# Changing a nanobody against ribosomal protein L19, step by step

The target was 50S ribosomal protein L19 from Peptococcaceae bacterium CEB3, possibly a single domain of it. Its site spanned several strands, neighbouring loops and a helical arginine, mixing nonpolar and charged side chains.

Target sequence: MDSKFKPGDLVLWTSQVRGIEKRKTGTFIRIVGINEDAFAGLRIKANRRKGQQYNRVSVRALVEVPRGGKSILTDFYTPRLEVIKHASR

Starting nanobody (122 residues): QVQLVESGGGLVQAGASLRLSCAASGSSFTFGFNIMGWYRQAPGKQRELVAAIRLSFGGTNYADSVKGRFTISRDRAKNMVYLQMNSLKPEDTAVYYCNFKPEIPPSLPDSWGQGTQVTVSS

All structures and binding effects here came from computer models, not measurements. Numbering runs sequentially along each chain rather than following an antibody scheme, and residues belong to the binder unless marked as the target's. Each step was compared with the baseline, the best design up to that point.

1. Gly59Thr added a side chain in CDR2, where the glycine had grazed target Lys70, Ser71 and Ile72. The mutant was predicted to be indistinguishable from the baseline and was not kept. Threonine only brushed target Ser71 and Ile72, apparently adding nothing useful.

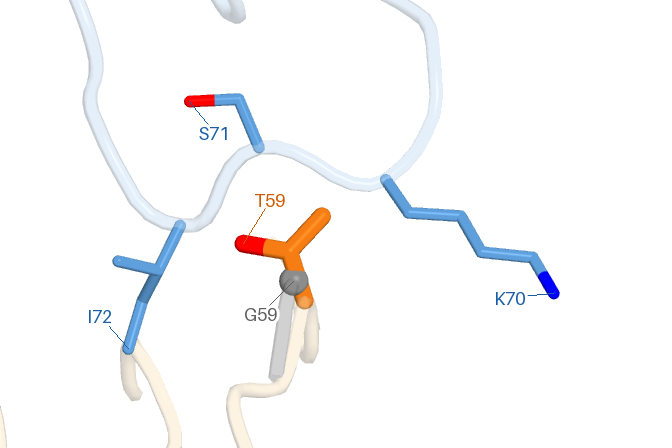
Gly59Thr beside target Lys70, Ser71 and Ile72, with the old side chain gray, the new one orange and target residues blue. Throughout, dashed lines are the polar contacts of just the one model drawn; the text counts only contacts that most of the models share.

2. Glu103Thr and Pro105Tyr altered CDR3. Glu103 had formed a salt bridge with target Arg48, hydrogen-bonded to the target's Arg43 backbone and packed against its Ile44, while Pro105 lay on target Gly41 and Leu42. What the pair did was sharply reduce predicted binding. No reliable pose emerged. Losing the salt bridge was a plausible cause, though neither mutation was tested alone.

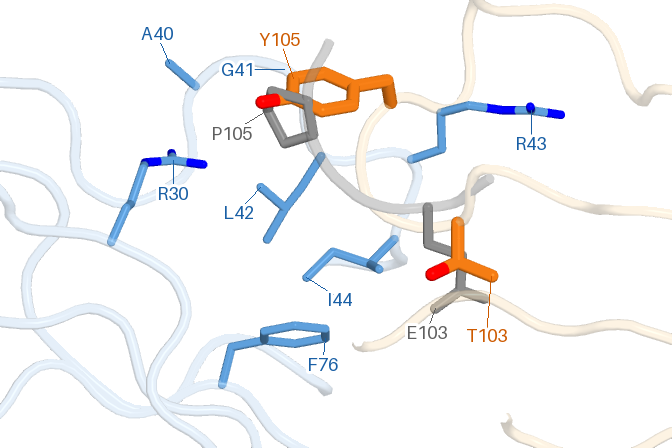
Glu103Thr and Pro105Tyr, laid onto the earlier pose, near target Gly41 to Ile44.

3. Ile53Thr and Gly59Tyr changed CDR2 residues that had both lightly touched target Ile72. It seemed that they left predicted affinity lower. The binder could not be placed with confidence, so the contacts offered no explanation.

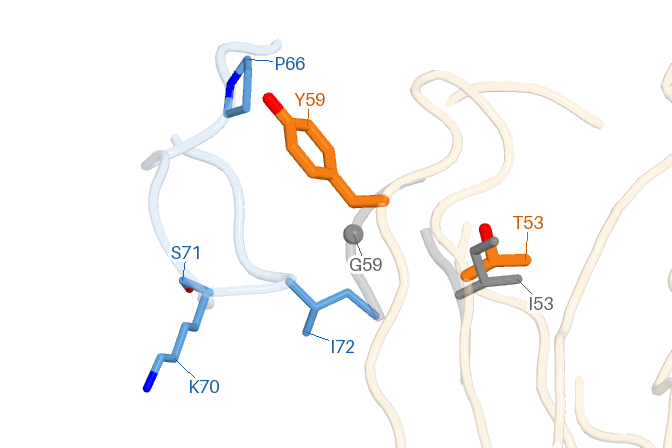
Ile53Thr and Gly59Tyr near target Pro66, Lys70, Ser71 and Ile72.

4. Pro105Phe replaced the proline resting on target Gly41 and Leu42. With it, the modelled hold on the target tightened, and the mutant became the baseline. Phenylalanine packed against target Leu42, while Ile104 gained a backbone hydrogen bond to target Arg43 and residues 102, 103 and 108 lost theirs. The benefit may have come from both nonpolar packing and a resettled loop.

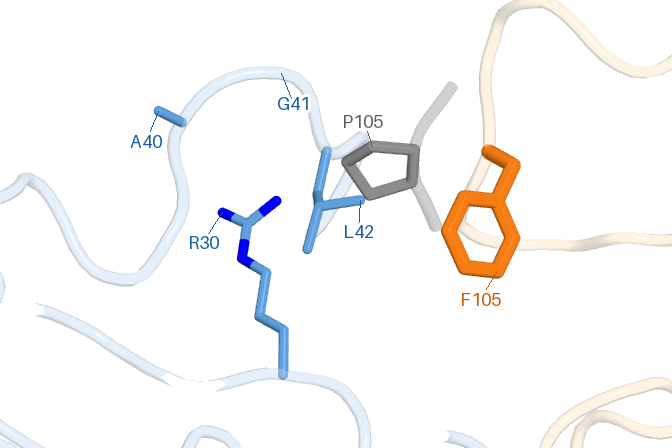
Pro105Phe beside target Arg30, Ala40, Gly41 and Leu42.

5. Gly32Ala and Pro102Val came together. Gly32, in CDR1, had skimmed target Thr27 and Glu64, and Pro102 by now had no steady contact. In the model this mutant looked like an improvement, and both mutations were kept. Alanine grazed target Gly8 and Thr27, and valine made no lasting contact. The contacts did not explain the gain, which perhaps reflected loop shape.

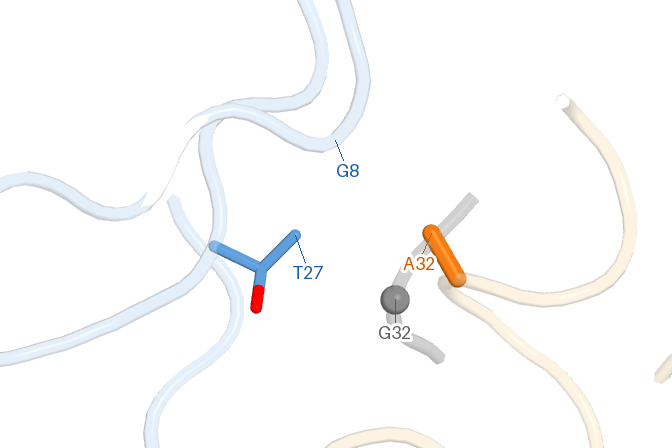
Gly32Ala beside target Gly8 and Thr27.

6. Arg54Ser was paired with Gly59Asp, at the edge of the site. Although close to the like-charged target Arg48, Arg54 had made a salt bridge with target Glu64, hydrogen-bonded to the target's Ile72 backbone and packed on its Thr74. The predicted verdict was a far worse binder, with no dependable pose. Serine could not replace that salt bridge, but the aspartate may also have hurt.

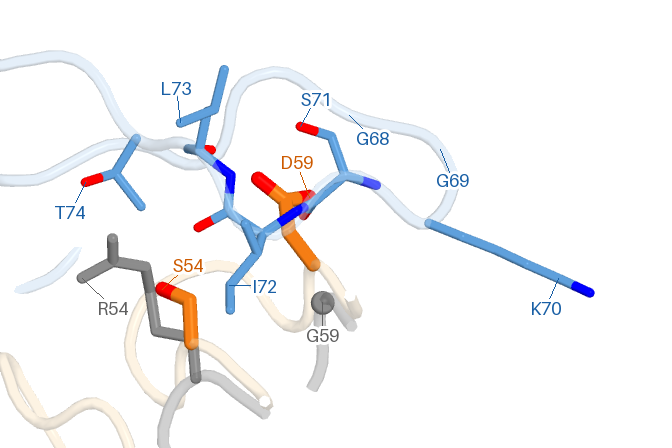
Arg54Ser and Gly59Asp, laid onto the earlier pose, along target Gly68 to Thr74.

7. Phe29Pro changed a CDR1 residue with no persistent target contact. It came out about level with the baseline in predicted binding and was not kept. Proline was equally unengaged, suggesting that little depended on this side chain.

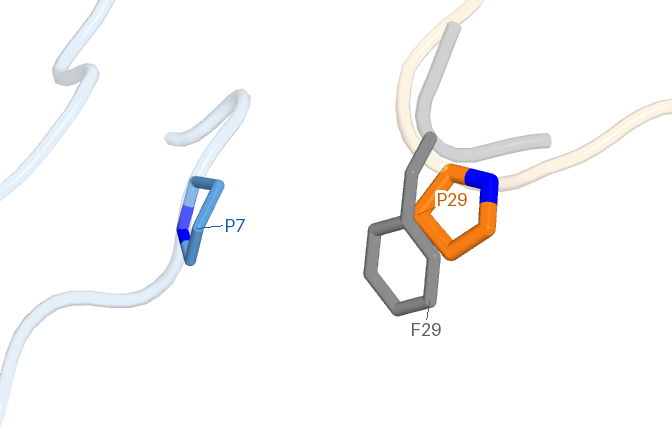
Phe29Pro near target Pro7.

8. Gly59Asp and Pro106Glu added negative charge to CDR2 and CDR3. Gly59 had bordered the target's Ile72 loop, and Pro106 had packed on target Leu42 and Arg43. Their computed effect was to weaken binding greatly. The pose was uncertain, and this step alone could not assign the blame.

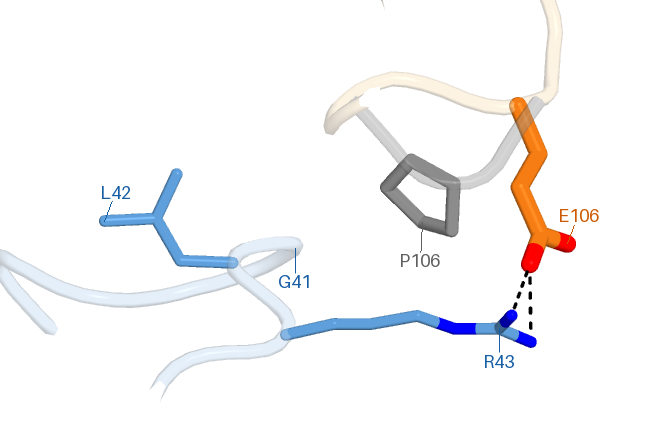
Pro106Glu beside target Gly41, Leu42 and Arg43.

9. Ile35Leu changed a residue lying against target Ile72, and Phe57Asn removed a ring covering target Leu10, Gly26, Thr27 and Pro66. Predicted affinity appeared to fall. Leucine still met target Ile72, but asparagine retained only target Pro66, so the loss of broad aromatic packing was the likelier cause.

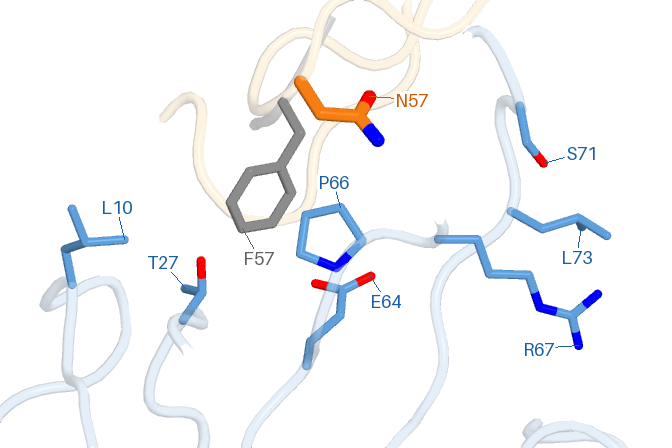
Phe57Asn near target Leu10, Thr27, Glu64 and Pro66.

10. Phe57Ile swapped that same ring for a branched side chain, while Gly59Asp again replaced the glycine by target Ile72. The modelled hold loosened greatly, and no trustworthy pose remained. Asp59 had now appeared with three different partners, always with a large loss, making it a suspect although it was never isolated.

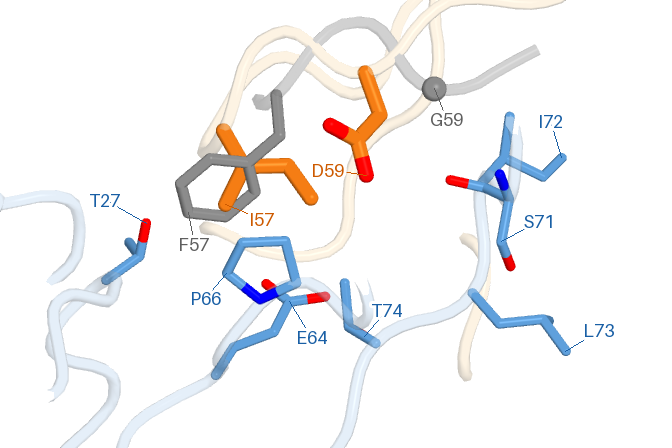
Phe57Ile and Gly59Asp near target Thr27, Glu64, Pro66 and Ile72.

11. Glu103Asp shortened the side chain that paired with target Arg48 and sat near target Glu64. The mutant looked like a large step backward in the predictions. Aspartate hardly reached target Arg48, and the salt bridge was gone. The same charge, one carbon shorter, was apparently not enough.

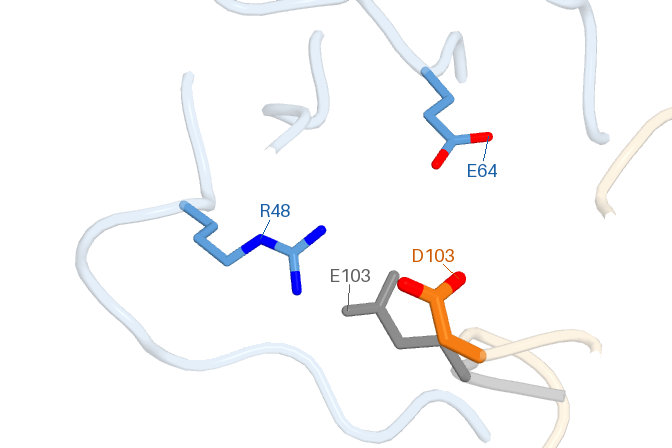
Glu103Asp with target Arg48 and Glu64.

12. Phe57Leu and Phe105Tyr changed the rings lying on the target's Thr27 and Pro66 patch and on its Leu42, respectively. The computed result was a worse binder. Leucine packed on target Leu10, Thr25, Gly26 and Pro66, Ser56 picked up target Thr27, and tyrosine still met target Leu42. With so much contact preserved, the cause was unclear.

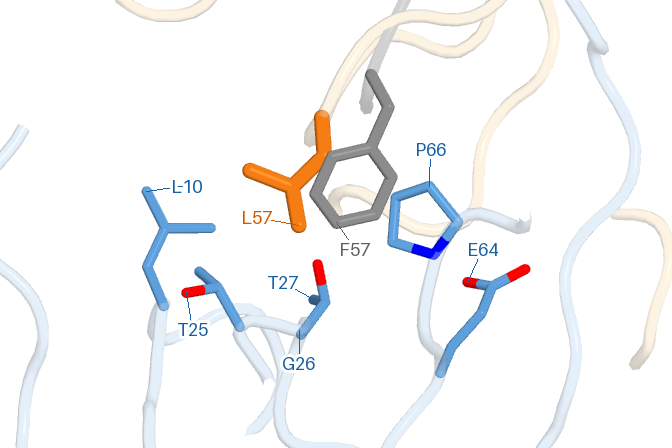
Phe57Leu among target Leu10, Thr25, Gly26, Thr27, Glu64 and Pro66.

13. Gly59Leu and Ile104Trp both added bulk. Gly59 had lightly met the target's Ile72 loop, while Ile104 had packed on target Ile44 and Phe76 and bonded to the target's Arg43 backbone. The mutant was predicted to be far looser than the baseline. Leucine reached target Ile72, tryptophan lay on target Ile29, Arg30 and Leu42, and the pose shifted, costing Thr60 its backbone bond to target Lys70. The larger side chains probably did not fit the original arrangement.

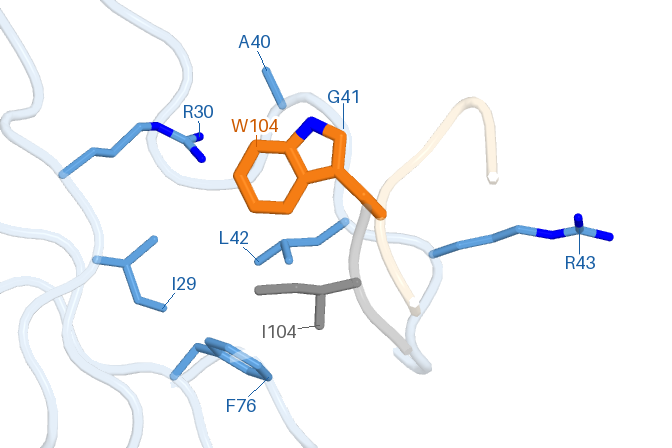
Ile104Trp near target Ile29, Arg30, Leu42, Arg43 and Phe76.

14. Arg54Glu reversed the charge paired with target Glu64, and Phe105Trp enlarged the ring on target Leu42. What they did was cut predicted binding severely, leaving no convincing pose. Repulsion from target Glu64 was a reasonable inference, though the tryptophan could have contributed.

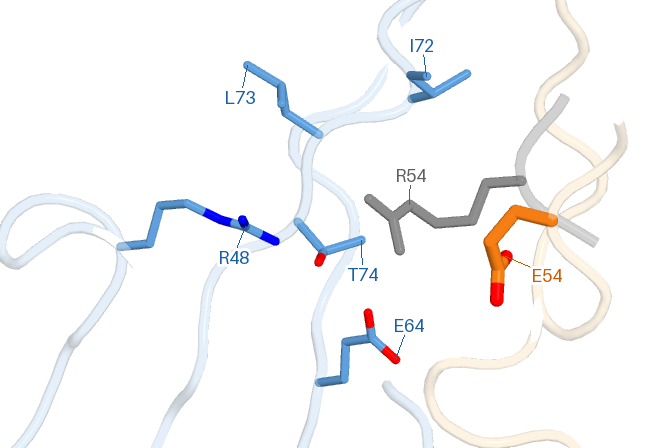
Arg54Glu near target Arg48, Glu64, Ile72 and Thr74.

15. Ala52Leu extended a CDR2 residue that had only just reached target Ile72, and Pro106Glu replaced the proline on target Leu42 and Arg43. Predicted affinity seemed to rise, and both mutations entered the baseline. Leucine packed against target Ile72. Glu106 lay on target Gly41 and Arg43 and formed a backbone hydrogen bond with that glycine, plausibly using the amide hydrogen that proline lacks. Either mutation could have driven the gain, but tolerance of Glu106 here pointed further toward Asp59 in step 8.

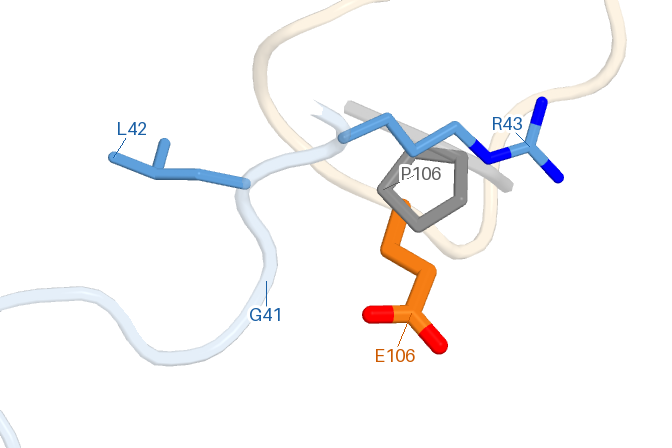
Pro106Glu against target Gly41, Leu42 and Arg43.

16. Ile104Phe replaced the isoleucine now nestled among target Ile29, Leu42 and Phe76. With it, the modelled hold became much looser. The ring kept target Leu42 and Phe76 but lost target Ile29. Phe33 also lost target Gly8 and Thr27, and Glu103 lost its backbone bond to target Arg43. As with tryptophan, this pocket seemed poorly shaped for an aromatic ring.

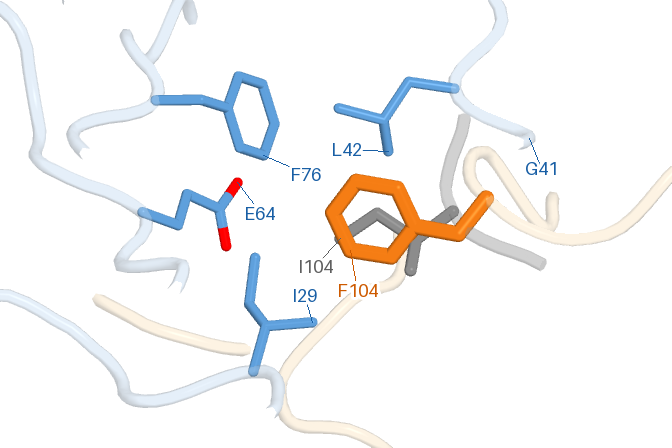
Ile104Phe among target Ile29, Leu42 and Phe76.

17. Ile53Gly and Asn61Gln changed residues that had, respectively, grazed and packed against target Ile72. The mutant looked like a major setback in the model, which found no secure placement. Removing the isoleucine may have destabilised CDR2, but the two effects could not be separated.

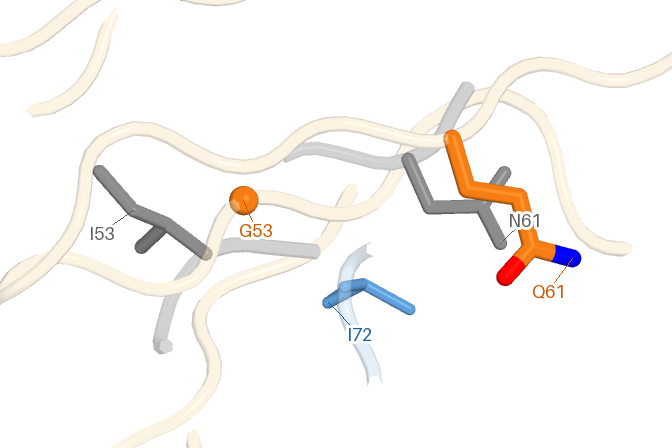
Ile53Gly and Asn61Gln near target Ile72.

18. Val102Ala trimmed a residue in only faint contact with target Arg43. The prediction was a worse binder, and valine stayed. Residues 102 and 104 gained backbone bonds to target Arg43, but Glu103 lost its own, along with packing on target Ile44, and Ile104 left target Ile29. Valine probably helped by positioning its neighbours.

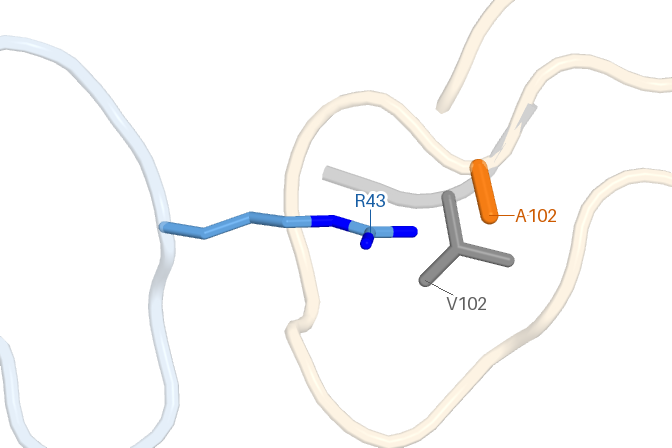
Val102Ala beside target Arg43.

The best design was the baseline from step 15, carrying Gly32Ala, Ala52Leu, Pro102Val, Pro105Phe and Pro106Glu. It was predicted to bind far better than the starting nanobody, with moderate confidence in its interface.

Final sequence: QVQLVESGGGLVQAGASLRLSCAASGSSFTFAFNIMGWYRQAPGKQRELVALIRLSFGGTNYADSVKGRFTISRDRAKNMVYLQMNSLKPEDTAVYYCNFKVEIFESLPDSWGQGTQVTVSS

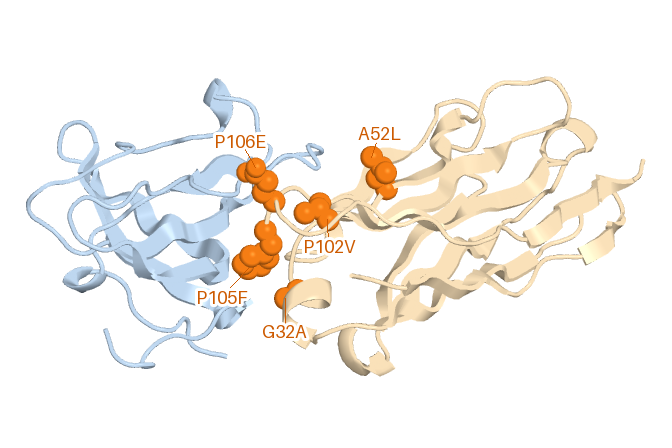
The final complex, with the target pale blue, the binder pale orange and side chains that differ from the start as orange spheres.

Against this target, the predictions favored two charge pairs: Arg54 with target Glu64, and a full-length glutamate at 103 with target Arg48. Around them they favored closely fitted nonpolar contacts, with Ile104 among target Ile29, Leu42 and Phe76, Leu52 on target Ile72, and Phe57 by target Pro66. Phe33, never varied, covered target Pro7, Gly8 and Thr27 to Ile29. In CDR3, they favored Val102, Phe105 and Glu106, in a loop whose backbone bonded to target Gly41 and Arg43.

The predictions argued against shortening Glu103, shrinking Val102 or putting an aromatic ring at 104. Less certainly, because these mutations always had partners, they also disfavored replacing Ile53, Arg54 or Phe57, and placing aspartate or a bulky side chain at 59.